Interviewer: The target is a MaoC-like domain-containing protein, with this sequence: MTSTTSGRPLRSIQVQALNTAANSRGSIHDDEKAREMGYRGGLVPGVTVLAYMARLMRESFGNDWAIDGSFHGLIRRPVYEADMVTIVGQVTGESDRGVSVHLEVHDPEGNVCAVGEATTNAPLVEA

The starting minibinder is: MFEAIEKKLSYGGRPVPGIKVRDKDEGKDYALIPLNEKQVRKLLELIKKYKADAVLVGDIAVIKVDENAEKIVLELLQ

The two are predicted to dock like this:
Amino acid sequence: MTSTTSGRPLRSIQVQALNTAANSRGSIHDDEKAREMGYRGGLVPGVTVLAYMARLMRESFGNDWAIDGSFHGLIRRPVYEADMVTIVGQVTGESDRGVSVHLEVHDPEGNVCAVGEATTNAPLVEA
Amino acid sequence: MFEAIEKKLSYGGRPVPGIKVRDKDEGKDYALIPLNEKQVRKLLELIKKYKADAVLVGDIAVIKVDENAEKIVLELLQ
Repeated sequence: MTSTTSGRPLRSIQVQALNTAANSRGSIHDDEKAREMGYRGGLVPGVTVLAYMARLMRESFGNDWAIDGSFHGLIRRPVYEADMVTIVGQVTGESDRGVSVHLEVHDPEGNVCAVGEATTNAPLVEA
Repeated sequence: MFEAIEKKLSYGGRPVPGIKVRDKDEGKDYALIPLNEKQVRKLLELIKKYKADAVLVGDIAVIKVDENAEKIVLELLQ
């Protein structure tokens, strides 16, 4: 493992979260079921939260960021309909295997709701 | 927990921008495909037409990998 020599932040994005599975009756995404379990309401699906992190990668590295790349994500805390979340990323390494990026999704209070790790061979496109 | 399971996404022998990820907790796979404006409109039509298990997250298509996924992706690429 080569040591990380970069800590460059990506330009963050803000997204108003959408519960894309609100109609999944009986699941944790259903408001009634979620409230029975003690949540504020139905949870935004994990894959939707993951897609927010993929969106930051696309905006930073272009449509082809994932070709020969990698992506891994873990959902840590609930994200709810209409929450204003911030997606942040930081370049953690550069090598002949590409650029490594650490990603997080933060809720309005600054809690880390999701974390991700990605690699890409595409160039940074912030110009 | 999600993990990318395919580095070079391909449908019908055509390279497609995007990734395939697995929800390891539920054992479900999804294609995450960035779309241009024309493709966003097309995806919305296809969801309605086929009652597809797909959603739009901004300009990213999140398509559950099932028996209809390849058909949907190929129609998006037209």

Designer: All structures and outcomes here are computed predictions, with nothing measured in a lab.

Interviewer: What does the binder change K7E do?

Designer: K7, on the binder's first strand, only grazes target residues A66 through G69. The change is predicted to be damaging, so the starting design remains our reference, the best so far. Glutamate rests against target G69, and its negative charge may be unwelcome beside target D68.

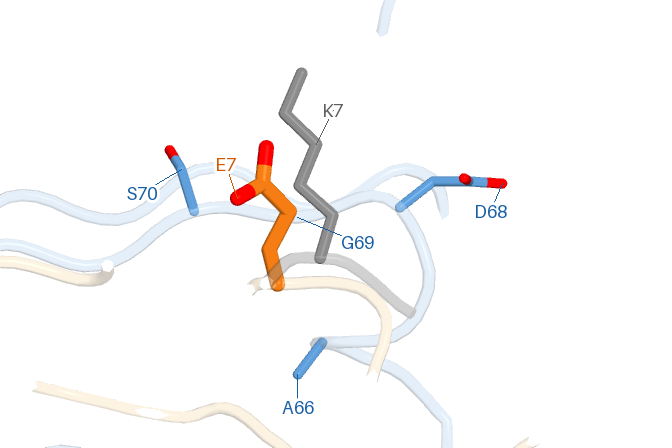
K7E near target A66, D68, G69 and S70, with the old side chain gray, the new one orange and target residues blue. Dashes in these pictures mark polar contacts in a single prediction; some don't hold up in repeat predictions, and the text doesn't count them.

Interviewer: What about A4F, on the same strand?

Designer: A4 lies against target F71, and their backbones share a hydrogen bond. Phenylalanine here is predicted to be damaging. It touches target G69, S70 and F71, but the backbone bond disappears, as does binder I19's contact with target A66. The bulky ring probably pushes the two strands apart.

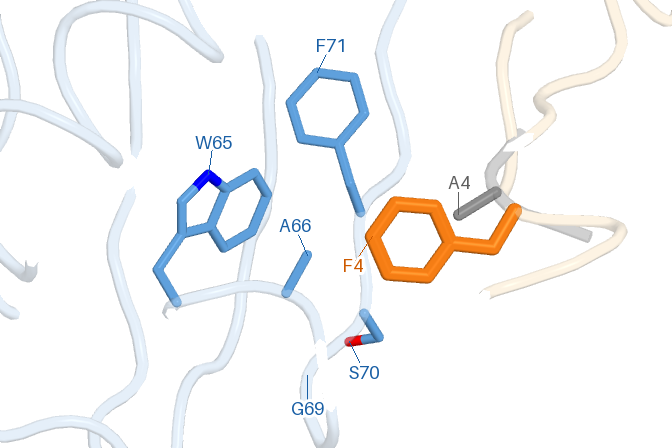
A4F with target G69, S70 and F71.

Interviewer: How does a candidate with Y30I and V62W fare?

Designer: Both original residues touch V47 on a target helix. The pair is predicted to be severely damaging. The binder has no reliable placement, so contacts cannot tell us whether losing tyrosine or adding a large tryptophan matters more.

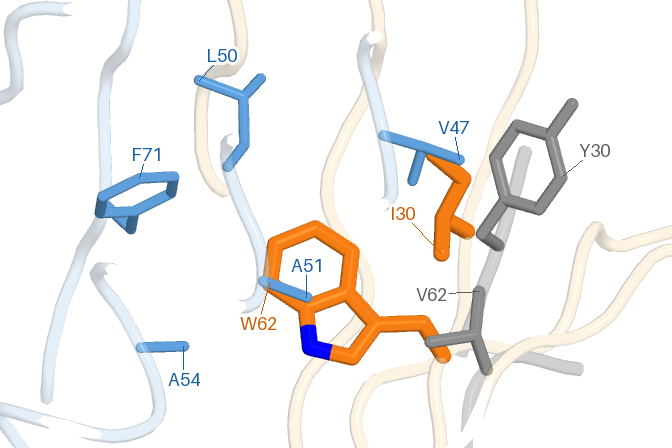
Y30I and V62W with target V47, L50 and A51.

Interviewer: And Y30L by itself?

Designer: This swaps the tyrosine against target V47 for leucine, and it too is predicted to be severely damaging. The binding position again becomes uncertain. Since leucine is hydrophobic, the site seems to need something more, perhaps tyrosine's broad ring or its hydroxyl.

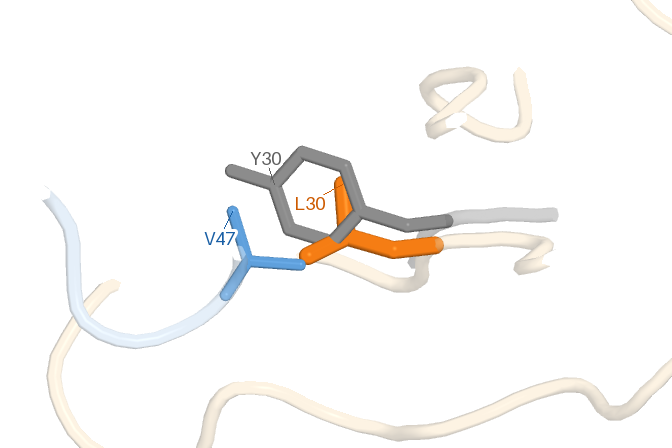
Y30L beside target V47.

Interviewer: What happens with A4V and V21Q?

Designer: A4 pairs with target F71, while V21, on the binder's fourth strand, touches target L50. Together the changes are predicted to be very damaging, leaving no dependable pose. Valine could crowd the paired backbones, or polar glutamine could suit a greasy contact poorly, but neither effect is isolated.

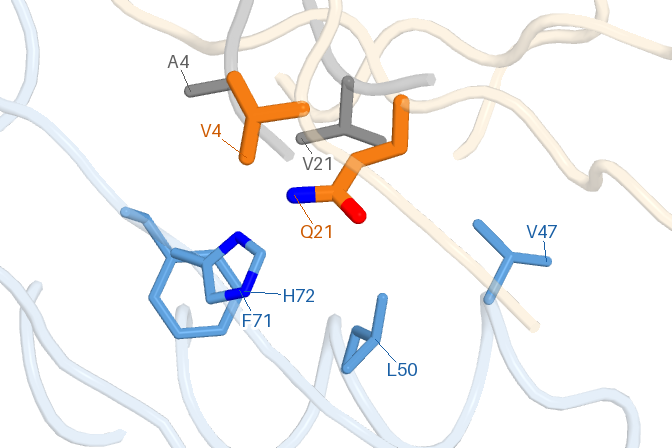
A4V and V21Q with target L50 and F71.

Interviewer: What about P34I with V55E?

Designer: P34, on the fifth strand, meets target R58 and N63, and V55, on the sixth, meets target T20. This combination is predicted to be advantageous and becomes the reference. I34 keeps proline's partners, while E55 touches and hydrogen-bonds to target T20 and T48, although binder V57 loses contact with T48. A carboxylate can accept bonds from threonine hydroxyls, which valine cannot. That plausibly helps, though this candidate alone cannot divide the credit.

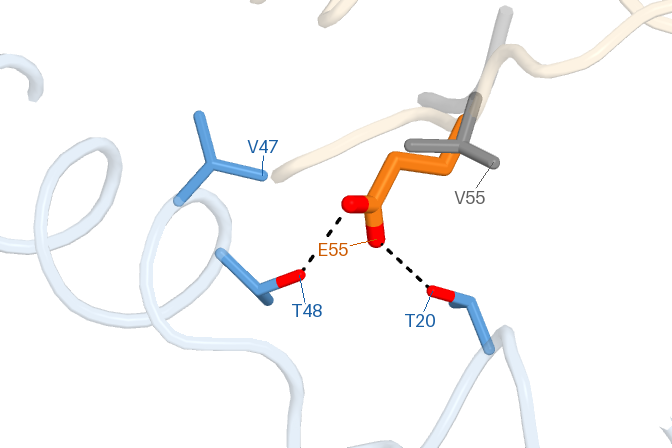
V55E with target T20, V47 and T48.

Interviewer: How do M1Y and I19L compare with that reference?

Designer: M1 touches target H72, and I19 sits in the hydrophobic patch around target W65 and F71. The prediction is that the pair is strongly damaging. Both new residues keep the same partners, so the contacts do not explain the loss.

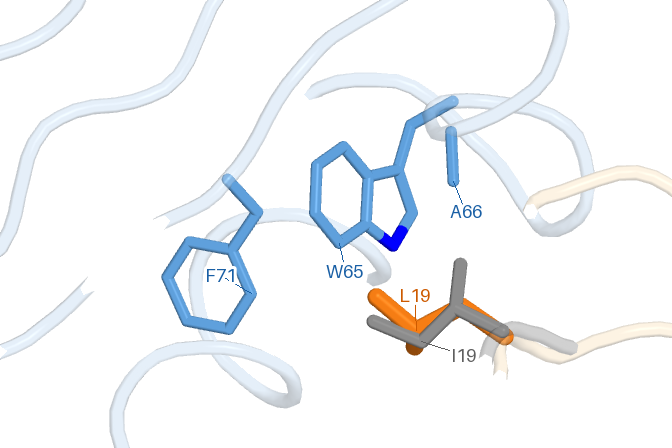
I19L with target W65, A66 and F71.

Interviewer: And K8R together with V57I?

Designer: In the reference, the binder's loop residue K8 leans on target I67, and V57 on target A51 and Y52. These changes are predicted to be advantageous, and both carry forward. R8 forms a salt bridge with target D68, while I57 touches target T48 and Y52. Arginine's reach or isoleucine's extra carbon might improve the fit, and either could be responsible.

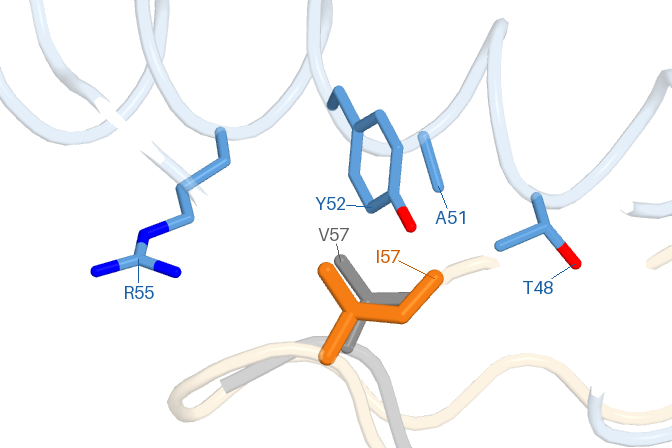
V57I with target T48, A51, Y52 and R55.

Interviewer: What comes of I19F and A31V?

Designer: I19 now contacts target W65 and F71, while A31 has no consistent target partner. The pair is predicted to be damaging. F19 additionally reaches target A66, G69 and S70, and V31 stays off the interface. However, binder A4 loses its packing against target F71, and binder K7 loses its hold on target G69. The ring may gain contacts by displacing its neighbours.

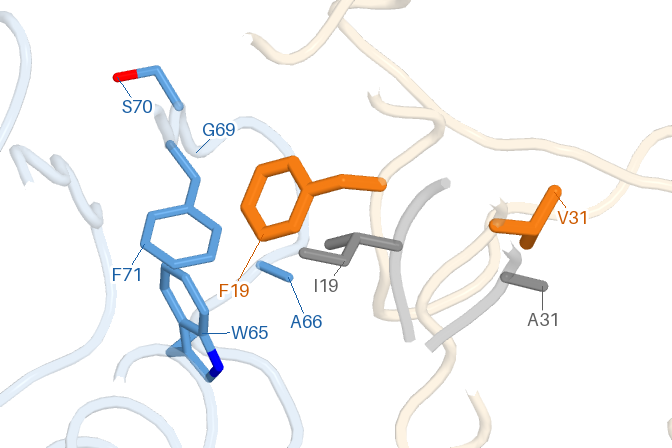
I19F and A31V with target W65, G69 and F71.

Interviewer: Suppose the changes are A4I and E55H?

Designer: A4 pairs with target F71, and E55 bonds to target T20 and T48. Replacing both is predicted to be highly damaging. I4 keeps the backbone bond, but binder E3 and I19 lose contact with target H72 and W65, respectively. H55 still touches T20 but bonds only to T48. Crowding at the strand and a poorer polar match may both contribute.

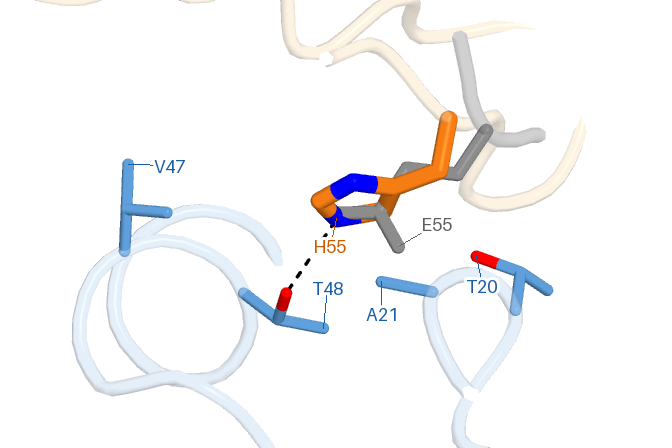
E55H with target T20, A21 and T48.

Interviewer: What does E55A do alone?

Designer: It removes the carboxylate that bonds to target T20 and T48, and is predicted to be damaging. Alanine touches T20 but makes neither hydrogen bond. This single change shows that the glutamate matters in the model, most likely through those bonds.

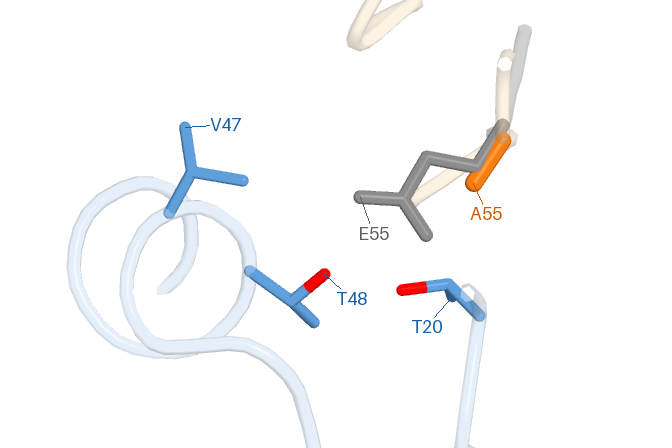
E55A with target T20, V47 and T48.

Interviewer: How about E3D with E55R?

Designer: E3 lies against target H72, while E55 links the two target threonines. This pairing is also predicted to be damaging. D3 gains a hydrogen bond to H72, but the binder's new arginine touches only target A21. Losing the threonine bonds probably outweighs any gain.

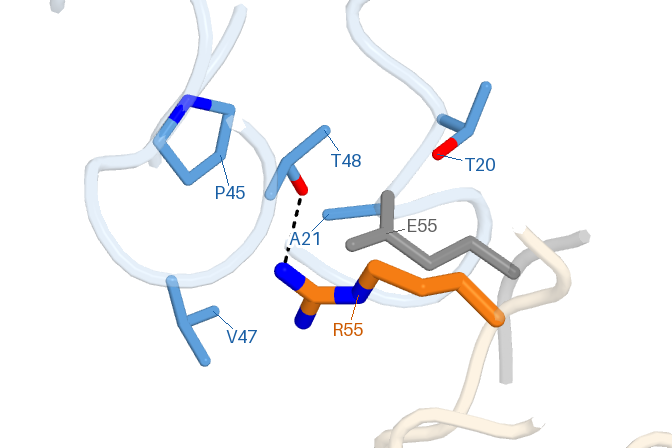
E55R with target T20, A21 and T48.

Interviewer: And I34V with E55T?

Designer: I34 reaches target R58 and N63, and E55 reaches target T20 and T48. Shortening both is predicted to be damaging. V34 retains only R58, and T55 touches only T20, without a hydrogen bond. Threonine is polar but seems too short to stand in for glutamate, though the valine may share the blame.

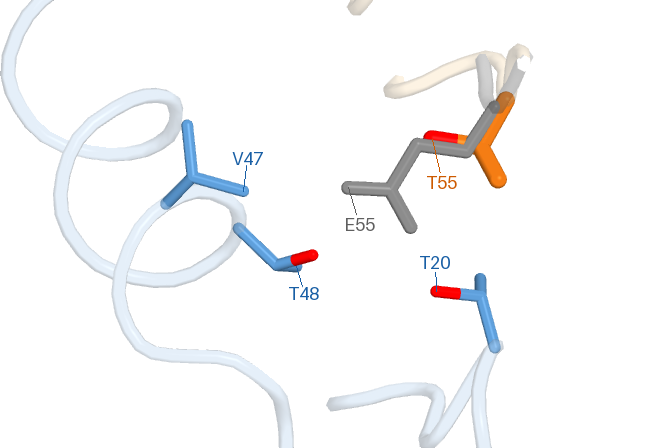
E55T with target T20, V47 and T48.

Interviewer: What is the outcome for R8F and Y30R?

Designer: R8 makes the salt bridge to target D68, and Y30 covers target V47. The two changes are predicted to be severely damaging, and the binder cannot be placed with confidence. Phenylalanine cannot form a salt bridge, and arginine would put charge beside a hydrophobic residue. Given Y30L, losing the tyrosine might be enough.

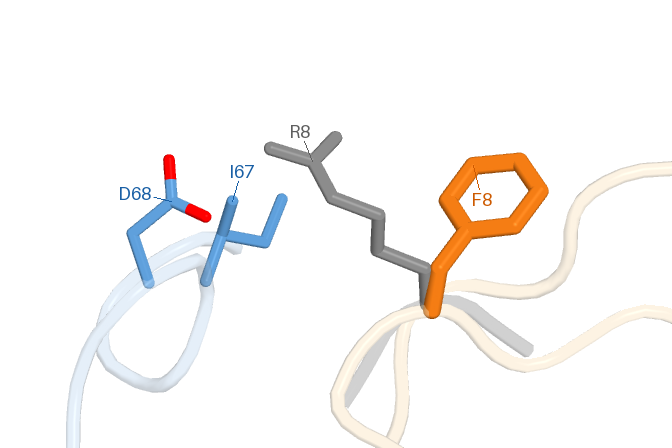
R8F, laid onto the reference's pose, with target I67 and D68.

Interviewer: What about I19L combined with I34G?

Designer: I19 meets target W65 and F71, and I34 meets target R58 and N63. This is predicted to be very damaging. L19 keeps those partners and adds target A66, but G34 hardly reaches R58, and binder K7 shifts from target G69 to D68. Glycine removes packing and may loosen the strand. Leucine is also suspect, since both candidates containing I19L fare badly, but neither isolates it.

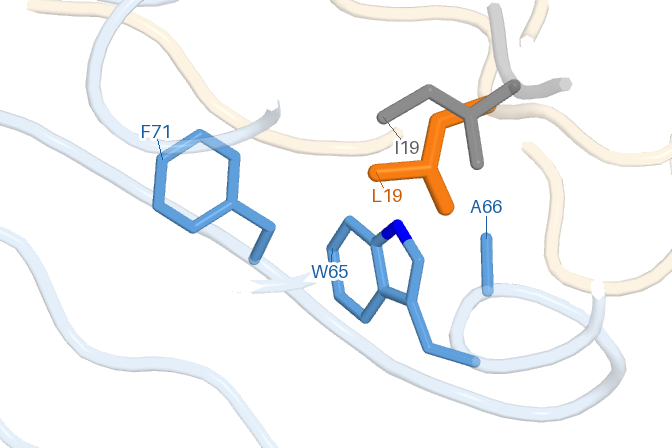
I19L beside target W65, A66 and F71.

Interviewer: How do K7N and Y30V fare?

Designer: In this reference, K7 touches target A66 and G69 and bonds to the G69 backbone, while Y30 rests on target V47. The pair is predicted to be strongly damaging. N7 preserves the bond and V30 still touches V47, so the contacts explain little. The result does fit the idea that a small side chain cannot replace tyrosine's surface.

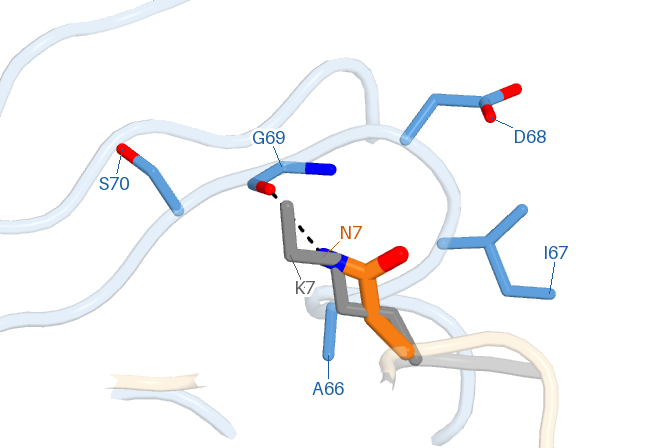
K7N with target A66, D68 and G69.

Interviewer: And K7F on its own?

Designer: Replacing that same lysine, against target A66 and G69, is predicted to be advantageous, and this candidate becomes the reference. F7 lies along the target from A66 through S70. Binder R8 trades its salt bridge for a backbone bond to target A66 and contact with target I67, while binder I57 exchanges target T48 for target R55. Broad coverage by the ring, with the new backbone bond, probably outweighs what is lost.

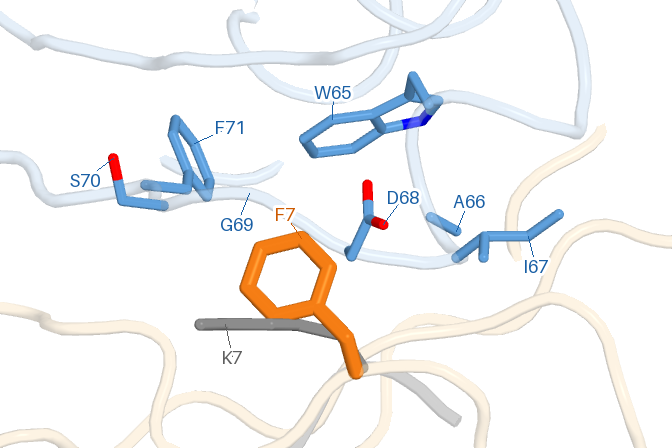
K7F with target residues W65 through F71.

Interviewer: What happens with I34R and D59F?

Designer: I34 touches target R58 and N63, and D59, in a binder loop, forms a salt bridge with R58. Changing both is predicted to be severely damaging. R34 gains a hydrogen bond to N63 but brings positive charge close to R58, and F59 has no lasting target contact. Binder R8 reverts from its backbone bond to its salt bridge, and F7 covers less of the target. Replacing attraction with repulsion at R58 is the likely cause.

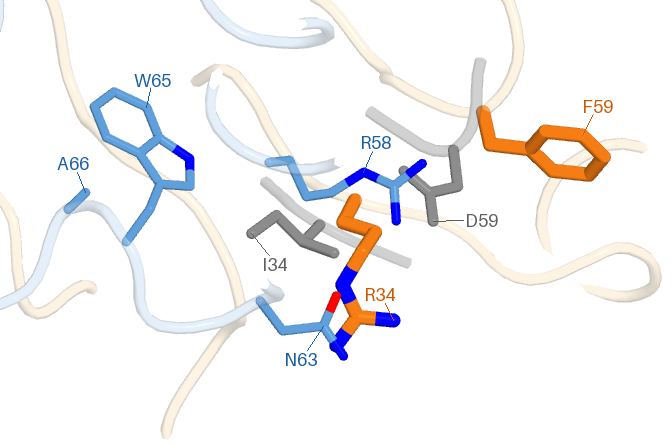
I34R and D59F with target R58 and N63.

Interviewer: Which design is best overall?

Designer: The one carrying K7F, K8R, P34I, V55E and V57I. It is predicted to be far better than the start, with a confidently modelled interface. Its sequence is: MFEAIEFRLSYGGRPVPGIKVRDKDEGKDYALIILNEKQVRKLLELIKKYKADAELIGDIAVIKVDENAEKIVLELLQ

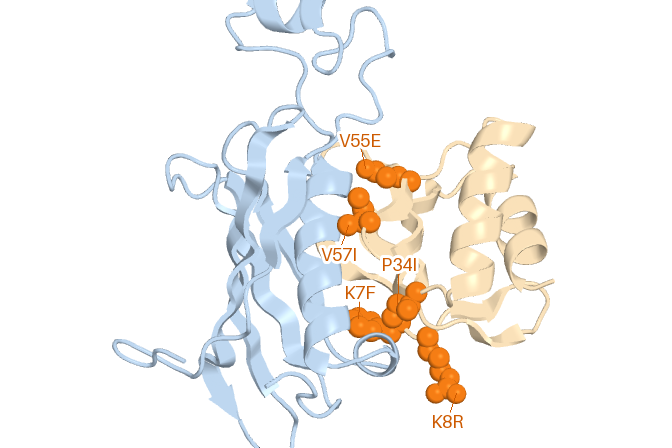
The whole final complex, with the target pale blue, the binder pale orange and side chains that differ from the start as orange spheres.

Interviewer: So what does this target want from a binder?

Designer: The predictions favor a binder strand paired with the target's own, with F2 and A4 making backbone bonds to target G73 and F71. Position 4 appears to need a small side chain, whereas position 7 benefits from an aromatic ring along the target's A66 to S70 stretch. Arginine at binder position 8 accompanies an improvement, though its salt bridge seems dispensable.

They also favor hydrophobic cover for the target helix bearing V47. Binder Y30 looks especially important, since every candidate replacing it suffers heavily. Binder F2, V21, L32, I57, I60 and V62 line that helix too, though their individual contributions are not isolated. Isoleucine is the best-supported choice at binder position 19, against target W65 and F71, and at 34, against target R58 and N63.

For polar contacts, the predictions favor glutamate at binder position 55, bonding to both target T20 and T48, and an acid at 59 facing target R58. They argue against bulk at binder position 4, negative charge at 7, smaller aliphatic residues at 30 and alanine at 55. Less certainly, because the evidence comes from paired changes, they also disfavor a polar residue at 21 and glycine or positive charge at 34.